Edits to a minibinder against a lipocalin-like domain from Bacteroidota

The target is a lipocalin-like domain-containing protein from Bacteroidota, and the sequence used may be one domain of it.

Target sequence: MTKNRIISFVILITGLFSCANNQAPKKQLIGKWTMTKVYDGEKDITNKMNPKNNRWIKFNRNGSFESDGDPHGYNDGNWELDPEKLILFLDSKLEGDDSEWKIAFDGNTTIWTGIGTPRQERFKLIHKKIE

Starting binder sequence: LSPEAIEELADYIYGLFPLSEEEYLRALAIILADAGDAEEAFRRVARFLRALLRRRRRERGEEVSEEEERREDERFERRLRAVRQWFREAEEEQ

In silico complex, binder last:
Amino acid sequence: MTKNRIISFVILITGLFSCANNQAPKKQLIGKWTMTKVYDGEKDITNKMNPKNNRWIKFNRNGSFESDGDPHGYNDGNWELDPEKLILFLDSKLEGDDSEWKIAFDGNTTIWTGIGTPRQERFKLIHKKIE
Amino acid sequence: LSPEAIEELADYIYGLFPLSEEEYLRALAIILADAGDAEEAFRRVARFLRALLRRRRRERGEEVSEEEERREDERFERRLRAVRQWFREAEEEQ
Repeated sequence: MTKNRIISFVILITGLFSCANNQAPKKQLIGKWTMTKVYDGEKDITNKMNPKNNRWIKFNRNGSFESDGDPHGYNDGNWELDPEKLILFLDSKLEGDDSEWKIAFDGNTTIWTGIGTPRQERFKLIHKKIE
Repeated sequence: LSPEAIEELADYIYGLFPLSEEEYLRALAIILADAGDAEEAFRRVARFLRALLRRRRRERGEEVSEEEERREDERFERRLRAVRQWFREAEEEQ
């Protein structure tokens, strides 16, 4: 009976490990992302908010981020992701540039929805992973 | 400038600068007050945004390196140039 319990226990542990992957969203976000689209509600405003197609953001394993591109310019600071709610917090070194985003993953694409006022919640960003 | 164009300009500013809801509404009101003169509307909203930056620096305290402040200024002026260009384009569409 002891060997049968060990075998069943191993099977259950394997199943539990497969189901309990709370670190996957943070790990998936680590890397470099290019901004491909910007929306205000249904309106595509990418030509205004990323006119040179050169906006990017990088998330480092140590909890730091950096970003650059026109017209917003260089930014850096610290990031956190709530793995259950999928809320990304960007804590910029520049005062007043902090932001919060609801993140949805779709393969190597992320959809970022603004959090806060109704106006902020209209903003949607599309990023694609390049590293 | 049409009311739609004015709202679009204010929304563009909101996307580039960290504004409270009150500060956004103030920017909108400034643009609306000068709807007939896009260049003046830009100059006045730019003055407002510069005043906000100076106020936030005072409230932040005195420990700001010259390099960090220079980078902040460069970023701020780059964003203002983008805003000015959009004011010109909106006026041309009228």

No one has made or tested any binder described here; structures and binding effects alike are computed predictions.

The starting design was a 94-residue helical minibinder that met the target mainly through its first and fourth helices. On helix 1, the binder's Glu8 paired with the target's Lys43 and Lys48, Tyr14 lay against Arg119, Gln120 and Phe123, and Leu16 sat on Pro71 and His72. On helix 4, the binder's Arg75, Arg78 and Arg79 faced an acidic stretch of target loops containing Asp68, Asp70 and Asp97, while Trp86 rested on Lys48. Between these helices, Tyr24 on helix 2 reached the target's Arg119, and Arg60 on helix 3 lay against Glu95. Each round below changed one or two binder residues in the best design so far.

Round 1. The edit was Ser20Glu, in the loop after the binder's helix 1. When Ser20Glu was modeled, the complex with the target was predicted to be strongly destabilized. Ser20 had made no steady contact with the target, and with Glu20 the model no longer placed the binder with confidence. The contacts therefore don't explain the result. The starting design stayed the best design so far.

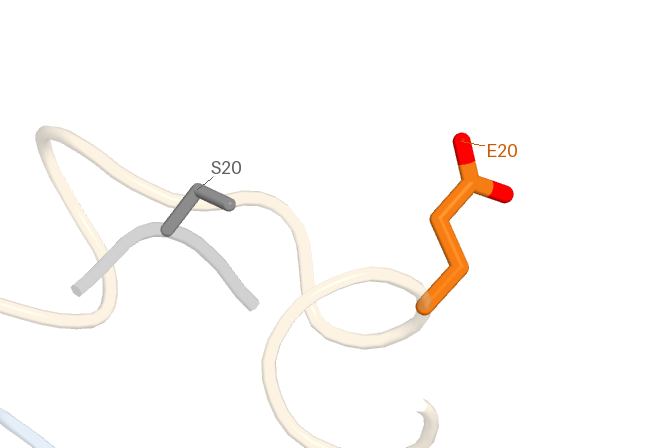
Close-up of Ser20Glu laid onto the earlier design's pose, with the old side chain in gray and the new one in orange; no target residue, which would be blue, is close enough to be drawn. Only one of the repeated predictions is pictured each time, with dashes for its possible hydrogen bonds; only those that persist from model to model count as bonds in the text.

Round 2. The edit was Arg75Val, on the binder's helix 4. The change seems to help, by a plain margin in the predictions. Arg75 had lain against the target's Gly73 and Leu94 and formed a salt bridge with Asp97. Val75 kept only the contact with Leu94. Losing a salt bridge doesn't obviously account for a gain, but a small apolar side chain may simply suit the neighborhood of Leu94 better. Val75 was carried forward.

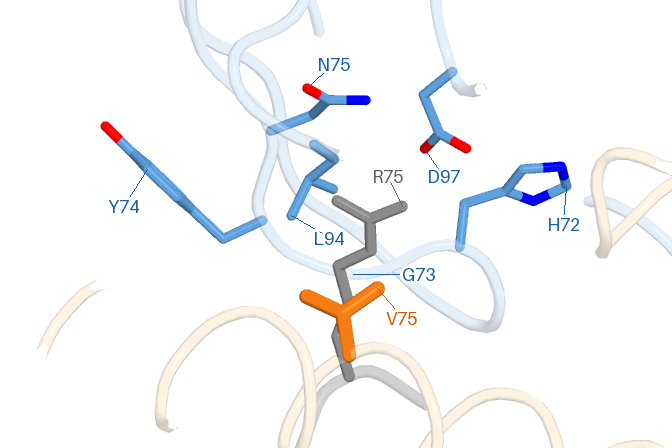
Close-up of Arg75Val with the target's His72, Gly73, Tyr74, Asn75, Leu94 and Asp97.

Round 3. The edit was Ala82Leu, further along helix 4. The Ala82Leu variant showed much reduced predicted binding to the target. Ala82 had sat directly against the target's Pro71, and with leucine there the model lost its confident placement of the binder. A likely reason is size: the longer side chain may not fit where alanine did. Ala82 was kept.

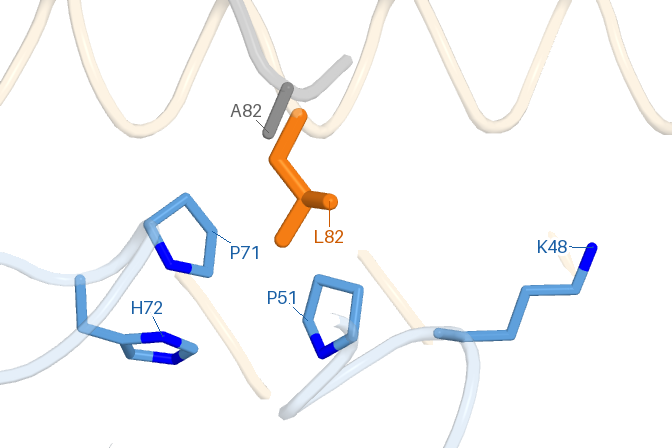
Close-up of Ala82Leu with the target's Lys48, Pro51, Pro71 and His72.

Round 4. The edit was Pro18Asn, in the loop between the binder's helices 1 and 2. The variant's predicted grip on the target was no tighter or looser than before. Pro18 had rested on the target's Gly96. Asn18 still did, and its side chain added hydrogen bonds to the backbone of Gly96 and Asp98. Elsewhere, the binder's Arg56 and Glu72 gained contacts around Glu95 and Gly96, while Gly15 lost its backbone hydrogen bond to His72 and Val75 lost Leu94. These gains and losses may have roughly cancelled. The best design so far kept Pro18.

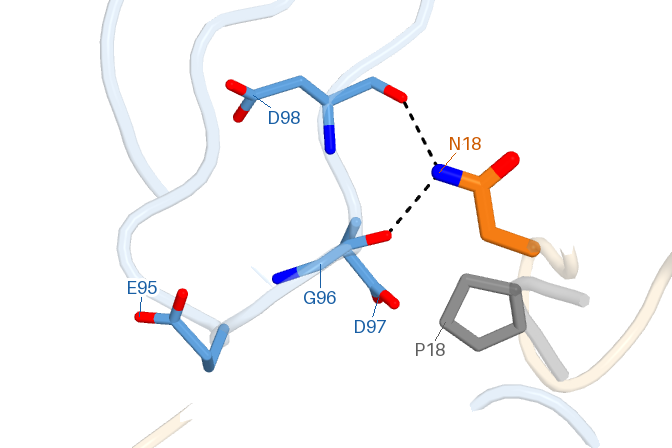
Close-up of Pro18Asn with the target's Glu95, Gly96, Asp97 and Asp98.

Round 5. The edit was Arg79Tyr, on helix 4. When Arg79Tyr was modeled, the complex with the target was predicted to be badly destabilized. Arg79 had lain against the target's His72, hydrogen-bonded through its side chain to that residue's backbone, and formed a salt bridge with Asp97. No trustworthy placement came back with Tyr79. Tyrosine is neutral, so the lost positive charge near Asp97 probably mattered. Arg79 stayed.

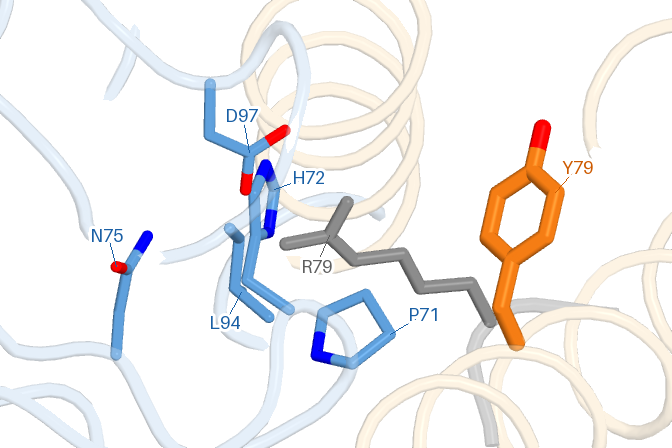
Close-up of Arg79Tyr laid onto the earlier design's pose, with the target's Pro71, His72, Asn75, Leu94 and Asp97.

Round 6. Two edits came together on helix 4, Arg78Ile and Arg79Gln. The pair seems to hurt, and the predicted loss was large. Arg78 had formed salt bridges with the target's Asp68 and Asp70 and lain against Gly73, while Arg79 had held His72 and Asp97. The model gave no reliable pose for the double variant. Removing two positive charges beside acidic loops is a plausible cause, but this round can't divide the blame between the two edits. Neither was kept.

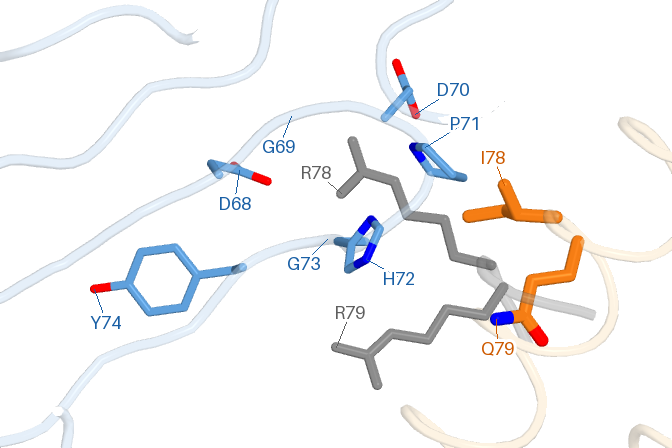
Close-up of Arg78Ile and Arg79Gln laid onto the earlier design's pose, with the target's Asp68, Gly69, Asp70, Pro71, His72, Gly73 and Tyr74.

Round 7. The edit was Leu16Lys, on the binder's helix 1. The Leu16Lys variant showed far weaker predicted binding to the target. Leu16 had sat on the target's Pro71 and His72, and its replacement left the binder without a confident position. Lysine puts a charge where an apolar side chain had been in contact, which may be costly there. Leu16 was retained.

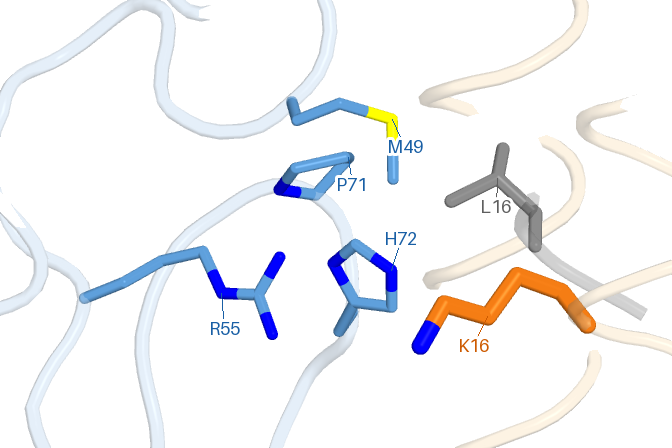
Close-up of Leu16Lys with the target's Met49, Arg55, Pro71 and His72.

Round 8. The edit was Arg79Ile, a return to helix 4. The variant's predicted grip on the target was much looser than before. The arginine's contacts were again those with the target's His72 and Asp97, and again the model couldn't settle the altered binder. Isoleucine can neither pair with Asp97 nor hydrogen-bond through its side chain, which probably explains much of the loss. Arg79 remained in the best design so far.

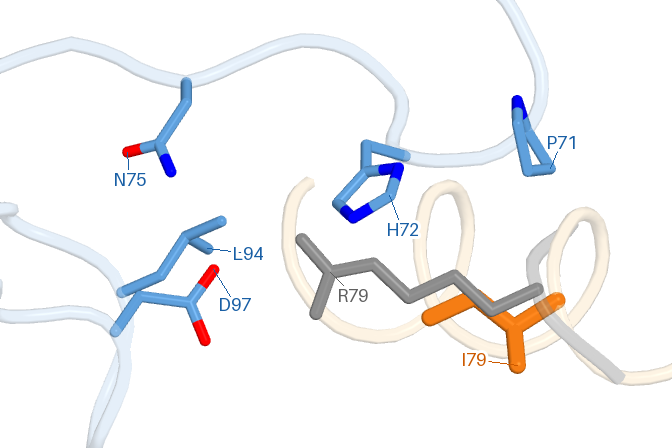
Close-up of Arg79Ile laid onto the earlier design's pose, with the target's Pro71, His72, Asn75, Leu94 and Asp97.

Round 9. The edit was Glu72Met, near the start of the interface on helix 4. When Glu72Met was modeled, the complex with the target was predicted to be heavily destabilized. Glu72 had lain against the target's Leu94. Methionine might have been expected to suit that leucine, yet the predicted placement was no longer dependable. The contacts don't explain why. Glu72 was kept.

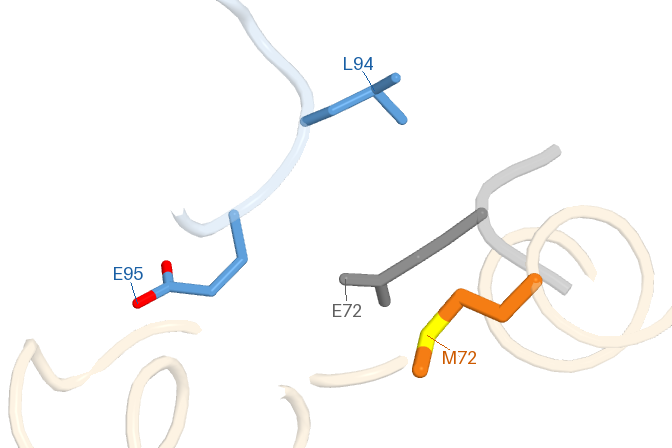
Close-up of Glu72Met laid onto the earlier design's pose, with the target's Leu94 and Glu95.

Round 10. Two edits came together, Asp11Asn on helix 1 and Arg78Gln on helix 4. The pair seems to help, by a plain margin in the predictions. Asp11 had formed salt bridges with the target's Arg119 and Arg122 but also sat near Asp40, which carries the same charge. Asn11 made only light contact with Asp40, Arg119 and Phe123. Gln78 replaced the salt bridges to Asp68 and Asp70 with a hydrogen bond to Asp70 and contact with Pro71. Relief of the repulsion at Asp40 may have contributed, though the round doesn't separate the two edits. Both were carried forward.

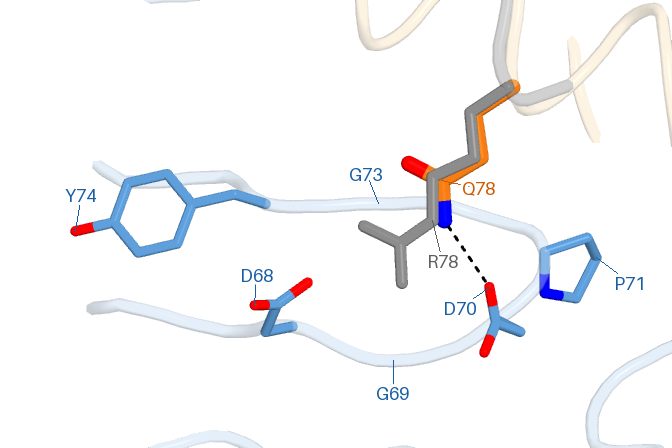
Close-up of Arg78Gln with the target's Asp68, Gly69, Asp70, Pro71, Gly73 and Tyr74.

Round 11. The edit was Gly15Met, on helix 1. The Gly15Met variant showed greatly improved predicted binding to the target. Gly15 had offered only a backbone hydrogen bond to the target's His72. Met15 gave that up and lay against Met49 and Phe123 instead. Nearby, the binder's Tyr12 shifted from Met49 to Ile45, Pro18 reached Asp97, and Glu21 hydrogen-bonded to Thr117. The likeliest reason is the new apolar contact, since glycine has no side chain to supply it. Met15 was carried forward.

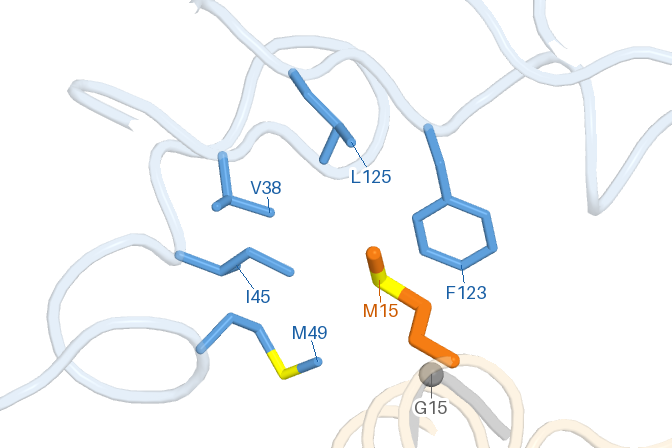
Close-up of Gly15Met with the target's Val38, Ile45, Met49, Phe123 and Leu125.

Round 12. The edit was Glu21Gln, on helix 2. The variant's predicted grip on the target was about as firm as before. Glu21 had hydrogen-bonded to the target's Thr117 and formed a salt bridge with Arg119, whereas Gln21 touched both only lightly. The binder's Arg56, Arg60 and Glu72 meanwhile gained contacts with Gly96, Glu95 and Leu94, which may have made up the difference. The best design so far kept Glu21.

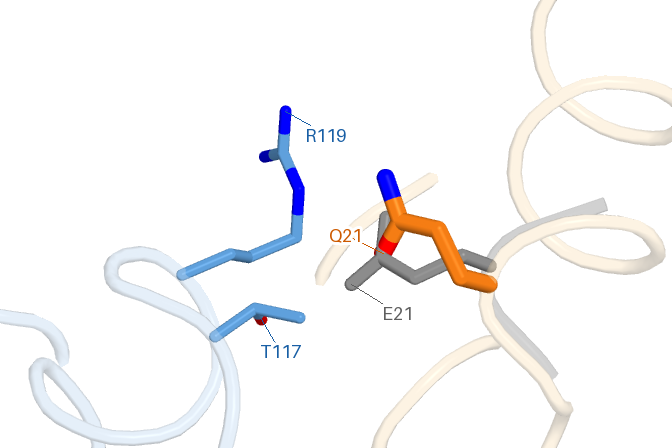
Close-up of Glu21Gln with the target's Thr117 and Arg119.

Round 13. The edit was Arg79Ser, on helix 4. When Arg79Ser was modeled, the complex with the target was predicted to be severely destabilized. This time the new contacts could be read: Ser79 only grazed the target's Pro71 and His72, and the link to Asp97 was gone. A new salt bridge from the binder's Arg71 to Asp76 and added contacts from Gln78 to Pro71 didn't compensate. Serine is probably too short, and it lacks the charge. Arg79 stayed.

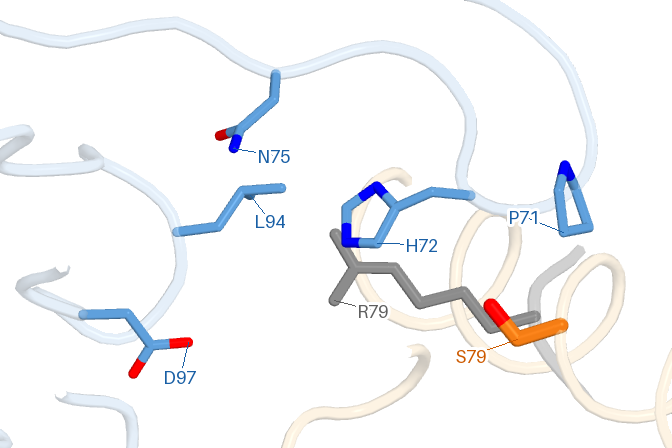
Close-up of Arg79Ser with the target's Pro71, His72, Asn75, Leu94 and Asp97.

Round 14. The edit was Tyr14Met, on helix 1. The change seems to do nothing, according to the predictions. Tyr14 had lain against the target's Arg119, Gln120 and Phe123 and hydrogen-bonded to Gln120. Met14 kept all three neighbors and lost only the hydrogen bond. Preserving that broad contact may be what kept binding level. Tyr14 remained in the best design so far.

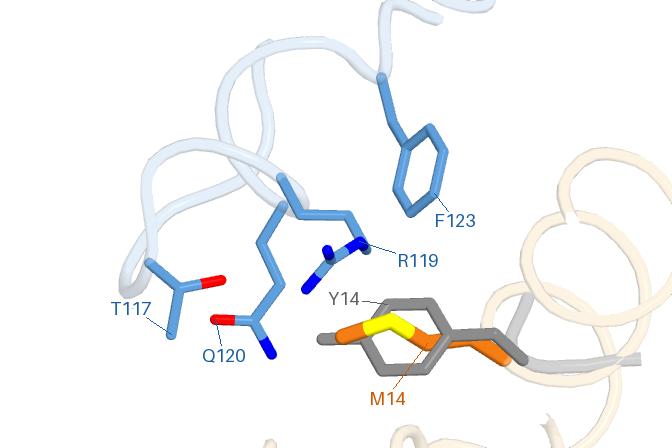
Close-up of Tyr14Met with the target's Thr117, Arg119, Gln120 and Phe123.

Round 15. The edit was Trp86Ser, toward the end of helix 4. The Trp86Ser variant showed reduced predicted binding to the target, a plain loss. Trp86 had covered the target's Lys48 and Met49, and its side chain hydrogen-bonded to the backbone of Lys48. Ser86 made only slight contact with Lys48. The binder's Tyr12 and Met15 picked up contacts with Met49, Ile45 and His72, but serine is probably too small to replace the tryptophan's surface. Trp86 was kept.

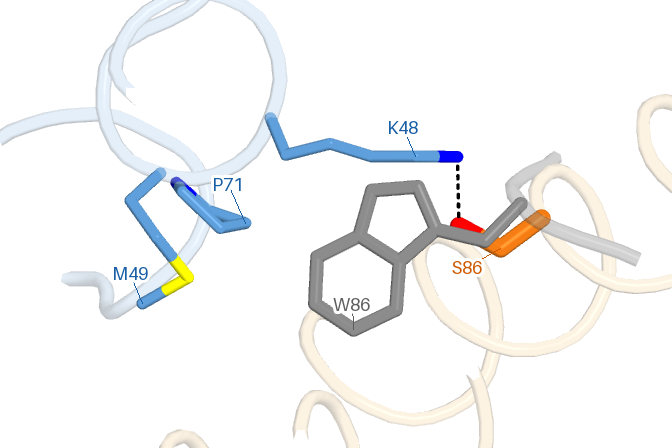
Close-up of Trp86Ser with the target's Lys48, Met49 and Pro71.

Round 16. The edit was Gln78Arg, which restored the starting residue on helix 4. The variant's predicted grip on the target was neither tighter nor looser. Gln78 had hydrogen-bonded to the target's Asp70, and Arg78 regained salt bridges with Asp68 and Asp70. Either side chain can satisfy this acidic loop, which may be why the swap was neutral. It also hints that Asp11Asn mattered more in round 10, although Met15 had since been added. Gln78 stayed.

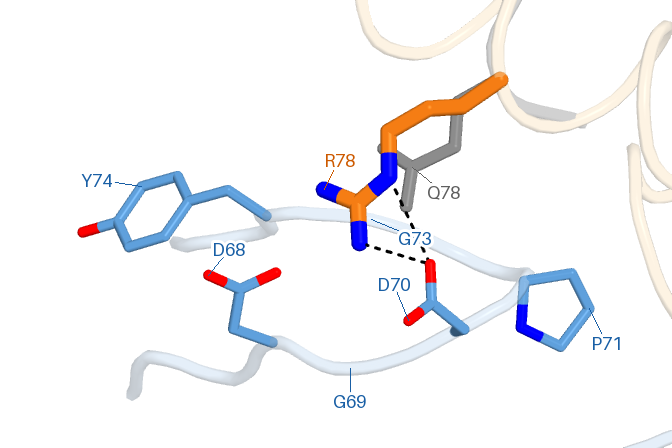
Close-up of Gln78Arg with the target's Asp68, Gly69, Asp70, Pro71, Gly73 and Tyr74.

The overall best was the design from round 11, carrying Asp11Asn, Gly15Met, Arg75Val and Arg78Gln. It was predicted to bind far better than the starting design, with a confidently modeled interface.

Final binder sequence: LSPEAIEELANYIYMLFPLSEEEYLRALAIILADAGDAEEAFRRVARFLRALLRRRRRERGEEVSEEEERREDEVFEQRLRAVRQWFREAEEEQ

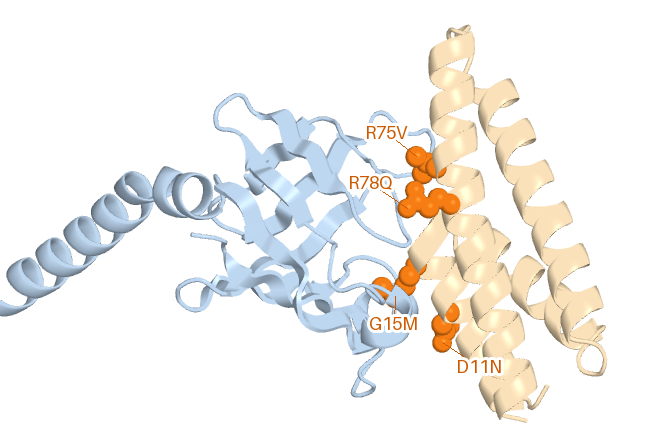
The whole final complex, with the target in pale blue, the binder in pale orange and the side chains that differ from the start as orange spheres.

Taken together, the predictions favor a binder that presents an apolar face on helix 1 and a well-placed positive charge on helix 4. Position 79 is the most demanding: arginine serves the target's His72 and Asp97, and tyrosine, isoleucine and serine each failed badly there, as did glutamine when paired with Arg78Ile. Position 15 wants an apolar side chain that reaches Met49 and Phe123, and position 16 wants leucine, not lysine, against Pro71 and His72. Position 86 calls for a large aromatic over Lys48 and Met49, while position 82 should stay small beside Pro71.

Charge needs care residue by residue. Valine did better than arginine at position 75 despite the nearby Asp97, and position 78 accepted arginine or glutamine equally. Asparagine at position 11 looks preferable to aspartate near the target's Asp40, though it was tested only alongside Arg78Gln. Positions 14, 18 and 21 tolerated the single swaps tried. Glu72Met and Ser20Glu are best avoided, even though the contacts don't reveal why.